# Nanobody swaps against a bacterial diadenosine polyphosphate hydrolase

The target was a bacterial diadenosine polyphosphate hydrolase. Its site comprised one face of a helix, the neighbouring strands and a short stretch of loop. The structures and binding effects described here, however plausible, were computed and not measured.

Target sequence: MNCPFCKINNVILETPLFKVIRDKYPVAPGHTLIIPKRHAVTYFDLTGEEVDELWTMVGEIKVGLDNEFEPDGYNVGFNVGETAGQTVMHCHIHIIPRYSGDMEDPRGGVRGVIPDKQKY

Starting nanobody (VHH): QVQLVESGGGSVQAGGSLRLSCAASGVTFGRKTTGWFRQAPGKQREFVAAIFRRLYLKYYADSVKGRFTITRDNAKNTMYLQMDSLKPEDTAVYYCNAKDDGGRRGKDEYWGQGTQVTVSS

Computed backbone of the complex, before any changes:
């Protein structure tokens, strides 16, 4: 099995349940992935304990990103299944720092997963 | 009143080591995200390392990762920064910081007065 997220060596930090890395193909400075050590395929395959720790980690990693990069906002999310754009079948949660001016009109946020429907 | 007092700064040659301490009164470090920032002459203050409030995880800036180690003794209400393999680029005033993570409108952020670290080549 050659899962790229099962064997990660360059971690920012690590807990018993998760590893944290910078995204190899960042969309913005500080783009960060939280990845369970267990090979769970999607967010919905996580245990209750994993889910609880994940969201505590999101909050604390946000503070670390605030300290290091001083972003103006964030998008946080994950993809489930190929139809939603999941390409690595090992669960990973994106934390994407956002900076004023990084997009001409960011209104709608995550609605932009379907670009023609981002604005409403 | 809250007071954060840094100590342990000084001059050292490149490749050397220093250990900074930050003793706190009026605030409980074990209930805060605490860390170190630094400011070199002519530059903006930059983040160095932190220990998070809830999970106590350690987070380092890339420039110091592998060379610096942050620790905290909650019983002594004191935080430390062990700085190894020092480079001239590490020359700066180092500041101790404590804060809430801001998730509930917490606005308490505290800074020390700073301690000078000078690394000569």

Numbering is sequential along each chain, and residues not labelled as the target's belong to the binder. Each step made several swaps in the parent, the best design up to that point.

1. T28I+F52G+E109D changed all three CDR loops. F52 in CDR2 had rested against target E60 and G64, while T28 (CDR1) and E109 (CDR3) had no lasting contacts. The variant was predicted to bind far less well than the parent, which was kept. It could not be placed reliably on the target, possibly because glycine left a gap against the helix and loosened CDR2.

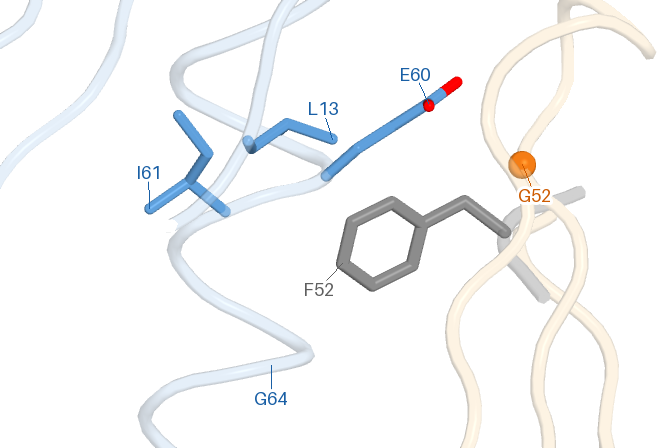
F52G beside target L13, E60, I61 and G64, with the old side chain gray, the new residue orange and the target's residues blue. Each close-up shows one of several predicted models, with close polar atoms joined by dashes; the text counts only contacts that most of the models share.

2. In F52L+G102D+K107R, the ring against target E60 and G64 was replaced, along with two CDR3 residues that lacked steady contacts. The swaps left the predicted hold tighter, and this design became the parent. L52 packed against target E60 and V63, D102 grazed target G59 and V63, and R107 found no partner. Leucine may have fitted the helix better, though its effect was not isolated.

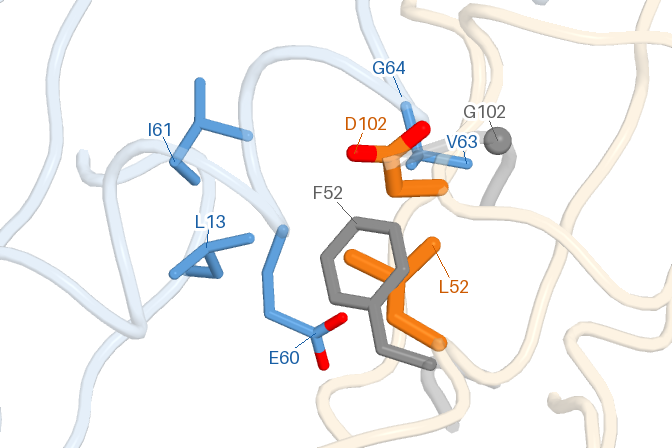
F52L+G102D with target L13, E60, I61, V63 and G64.

3. R53N+K99N+G103N introduced asparagines into CDR2 and CDR3. K99 had hydrogen-bonded to target N67, R53 had brushed target E60, and G103 had brushed target K62 and V63. The bottom line was poorer predicted binding, and the parent stayed. N53 still brushed target E60, but N99 and N103 held nothing. Losing the lysine's hydrogen bond may have outweighed new packing of T33 on target V63 and Y59 on target I12.

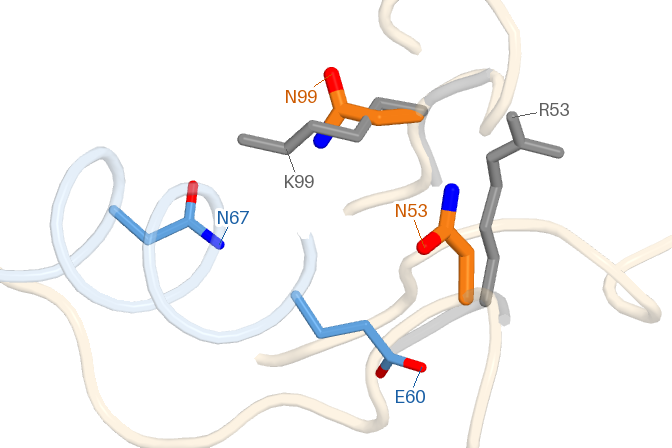
R53N+K99N with target E60 and N67.

4. T33P+R104Y replaced a CDR1 threonine lightly touching target V63 and a CDR3 arginine with no steady partner. This binder fell far short of the parent in predicted binding and was dropped. No dependable pose emerged. Proline, which lacks a backbone NH, may have distorted the end of CDR1, although the tyrosine could also have contributed.

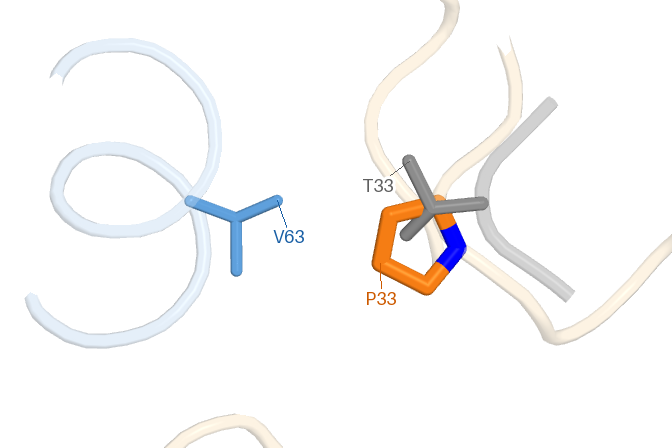
T33P with target V63.

5. D102E+R104W lay within CDR3, where D102 had grazed target G59 and V63 and R104 had been free. The computed hold became far looser, so the parent was retained. E102 lost its contacts, and W104 only skimmed target K62, D72, G73 and Y74. Elsewhere, T33 and Y59 gained packing, and D62 no longer sat close to the like-charged target E68. These contacts did not explain so large a loss.

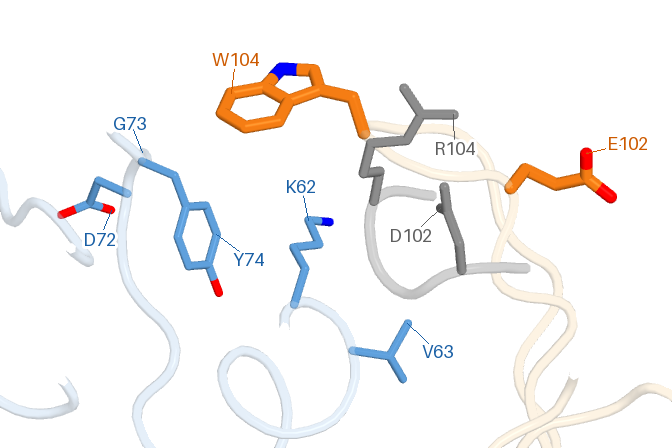
D102E+R104W with target K62, V63, D72, G73 and Y74.

6. L52F+Y59S altered two CDR2 residues. L52 had packed against target E60 and V63, while Y59 had lain on target G64 and E68 and hydrogen-bonded to target R22 and E68. The prediction was far poorer binding, and the parent stood. The variant had no reliable pose. Since the starting design had accommodated F52, the likelier cause was serine, too short to replace tyrosine's ring or reach its partners.

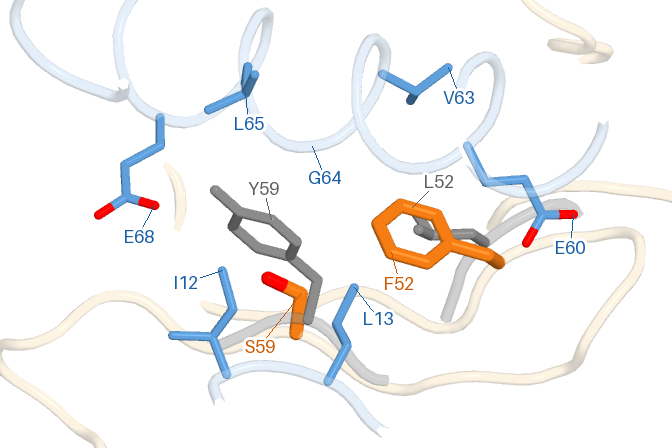
L52F+Y59S with target I12, L13, E60, V63, G64, L65 and E68.

7. T33S+L52M changed two neighbours of target V63: T33 had brushed it, and L52 had pressed against both it and target E60. The binder carrying them was predicted to underperform the parent by a wide margin and was set aside. Its placement was uncertain. Losing threonine's methyl group and adding a more flexible methionine may have loosened the fit.

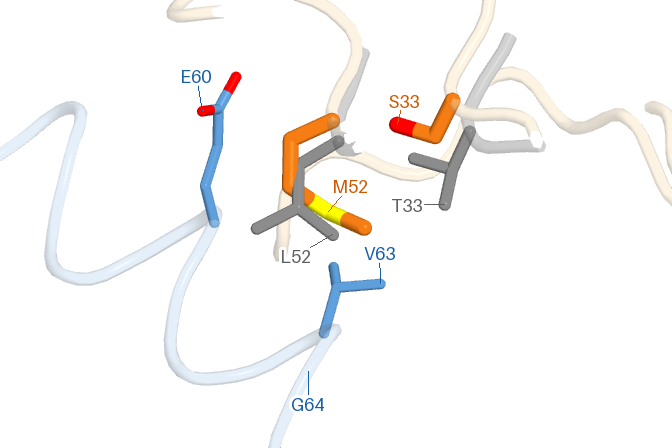
T33S+L52M with target E60, V63 and G64.

8. L52V+R53K made two conservative CDR2 swaps. L52 had sat against target E60 and V63, and R53 had just reached target E60. The pair left the modelled grip far looser and was not kept. No trustworthy contacts could be read. Lysine preserved the charge, so the shorter reach of valine was a plausible, unproven cause.

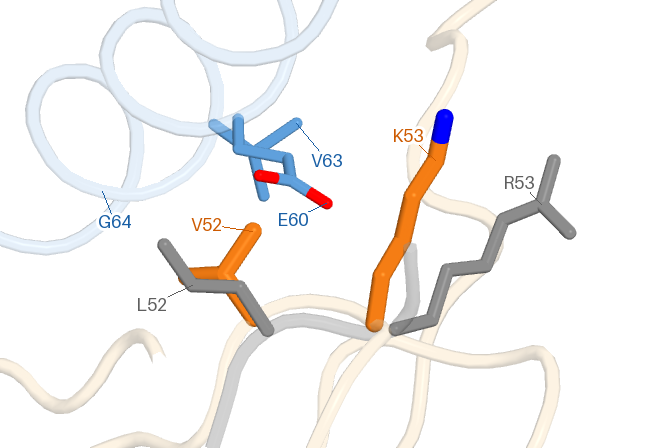
L52V+R53K with target E60, V63 and G64.

9. L52I+D102L replaced the leucine on target E60 and V63 and the aspartate grazing target G59 and V63. The result was much poorer predicted binding, and the parent remained. No clear binding arrangement was found. Isoleucine branches closer to the backbone than leucine and may have fitted badly, or a hydrophobic residue at 102 may have upset CDR3.

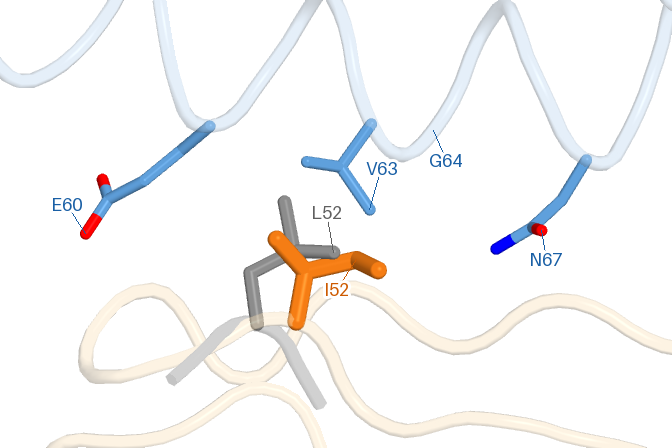
L52I with target E60, V63, G64 and N67.

10. G103R+R104E rearranged charge in CDR3. G103 had skimmed target K62 and V63, and R104 had no lasting contact. This binder was predicted to underperform the parent and was discarded. Neither new residue engaged the target, though Y59 gained packing on target I12. The contacts explained little, but the loop may have needed glycine's backbone freedom.

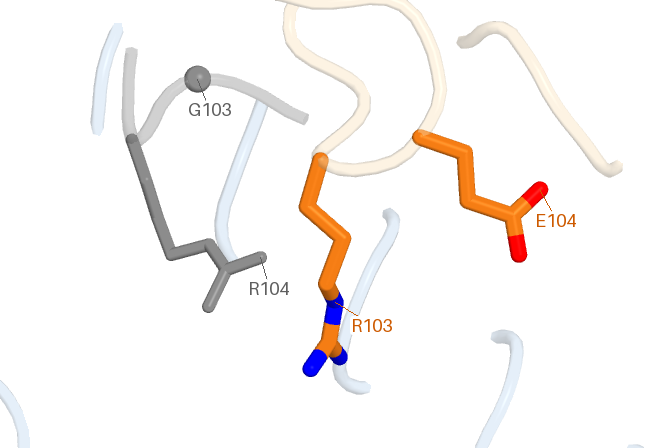
G103R+R104E, with the parent laid onto the new pose and no target residue near enough to draw.

11. R53E+L55D put two acids into CDR2. R53 had brushed target E60, while L55 had packed against target T56, M57 and E60 and made a backbone hydrogen bond to that glutamate. The predicted hold became far weaker, and the parent was kept. The variant could not be positioned with confidence. Both acids would probably repel target E60, and aspartate could not supply leucine's nonpolar surface.

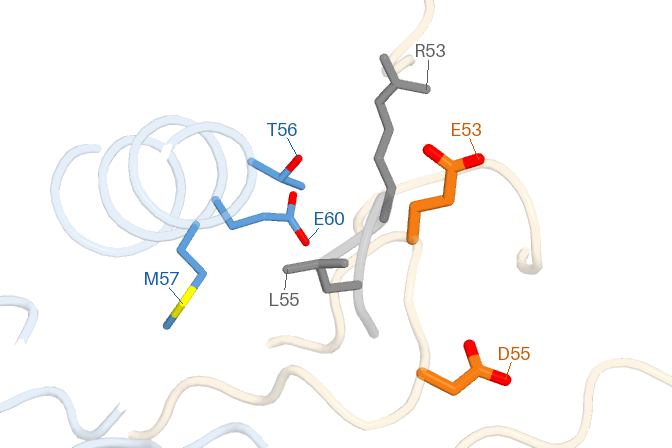
R53E+L55D laid onto the parent's pose, with target T56, M57 and E60.

12. Y59T+D102G shortened two side chains. Y59 had packed on target G64 and E68 and hydrogen-bonded to target R22 and E68, and D102 had lightly touched target G59 and V63. The bottom line was far poorer computed binding, so neither swap was kept. The pose was unresolved. As in step 6, a small hydroxyl residue probably could not stand in for tyrosine, though losing D102 may also have mattered.

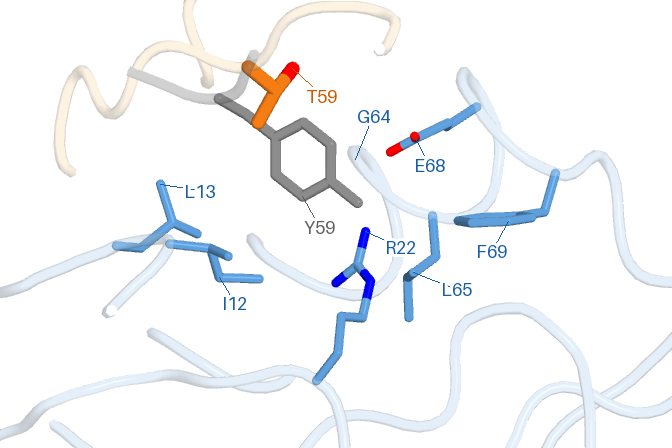
Y59T with target I12, L13, R22, G64, L65, E68 and F69.

13. L52M+D102Y exchanged the leucine against target E60 and V63 and the aspartate near target G59 and V63. This binder trailed the parent badly in predicted binding and was dropped. It had no dependable pose. Methionine's flexibility or tyrosine's bulk could each have disturbed the fit around target V63.

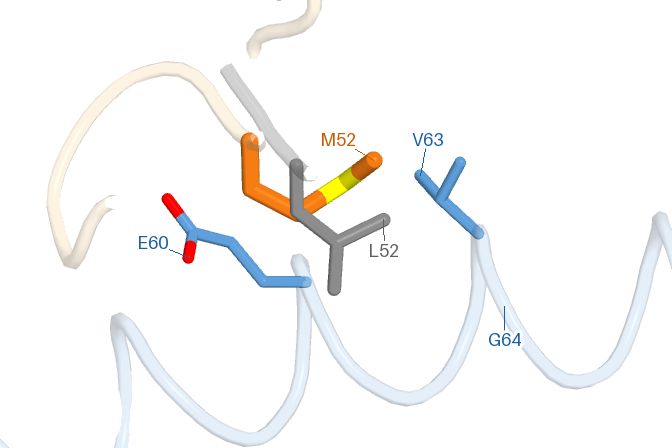
L52M with target E60, V63 and G64.

14. T28I+L52M+D102G changed the same two neighbours of target V63, plus T28, which had no steady contact. The swaps left the expected hold far looser, and the parent stayed. Placement was again uncertain. Methionine at 52 had now fared badly with three different sets of companions, which suggested a poor fit without isolating it.

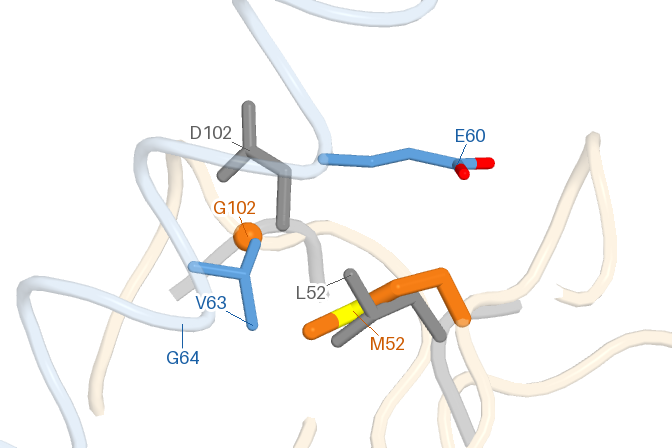
L52M+D102G with target E60, V63 and G64.

15. Y56D+K58P changed two CDR2 residues with only light contacts, Y56 to target E60 and K58 to target I12 and L13. The prediction was improved binding, and both swaps were carried forward. D56 had no steady contact, and P58 still brushed target I12 and L13. R53 gained a backbone hydrogen bond to target E60, while L55 lost its packing on target T56. Proline may have stiffened CDR2 or aspartate favored its turn, but the two were not tested apart.

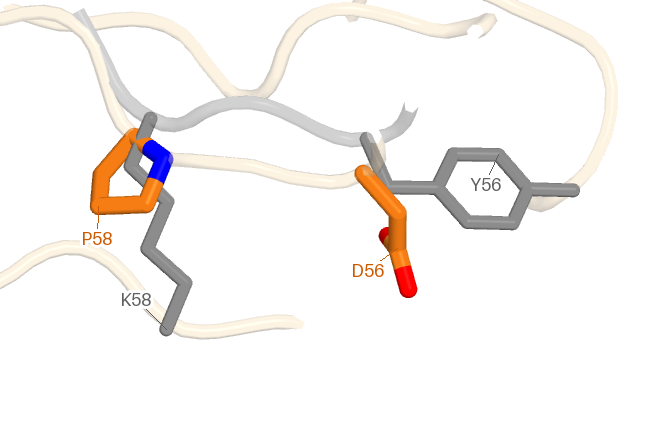
Y56D+K58P, with no target residue near enough to draw.

The best design overall came from step 15 and carried F52L+Y56D+K58P+G102D+K107R. It was predicted to bind far better than the start, with moderate confidence in its modelled interface.

Final sequence: QVQLVESGGGSVQAGGSLRLSCAASGVTFGRKTTGWFRQAPGKQREFVAAILRRLDLPYYADSVKGRFTITRDNAKNTMYLQMDSLKPEDTAVYYCNAKDDDGRRGRDEYWGQGTQVTVSS

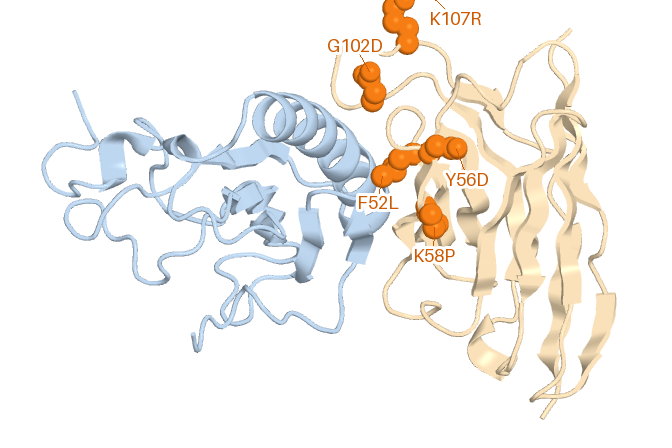
The final complex, with the target pale blue, the binder pale orange and side chains that differ from the start as orange spheres.

The predictions favored an interface carried mainly by CDR2. Leucines supplied nonpolar packing: L52 on target E60 and V63, L55 on target L13, M57 and E60, and L57 on target L13 and T15. R53, R54 and L55 made backbone hydrogen bonds to target E60, so loop shape probably mattered alongside side-chain chemistry. Position 59 suited tyrosine, with a ring to cover target I12 and G64 and a hydroxyl to reach target R22 and E68. Around this core, framework F37 and F47 packed on target N67, the long side chain of K99 reached the same residue for a hydrogen bond, and K65 bonded to the backbone of target V11.

The predictions also favored keeping L52 and D102 together, since even close substitutes appeared only in much poorer variants. They disfavored small residues at 59, acids at 53 and 55 beside target E60, and the replacements tried for T33, K99, G103 and R104. Because every step combined swaps, each single-position preference remained an inference.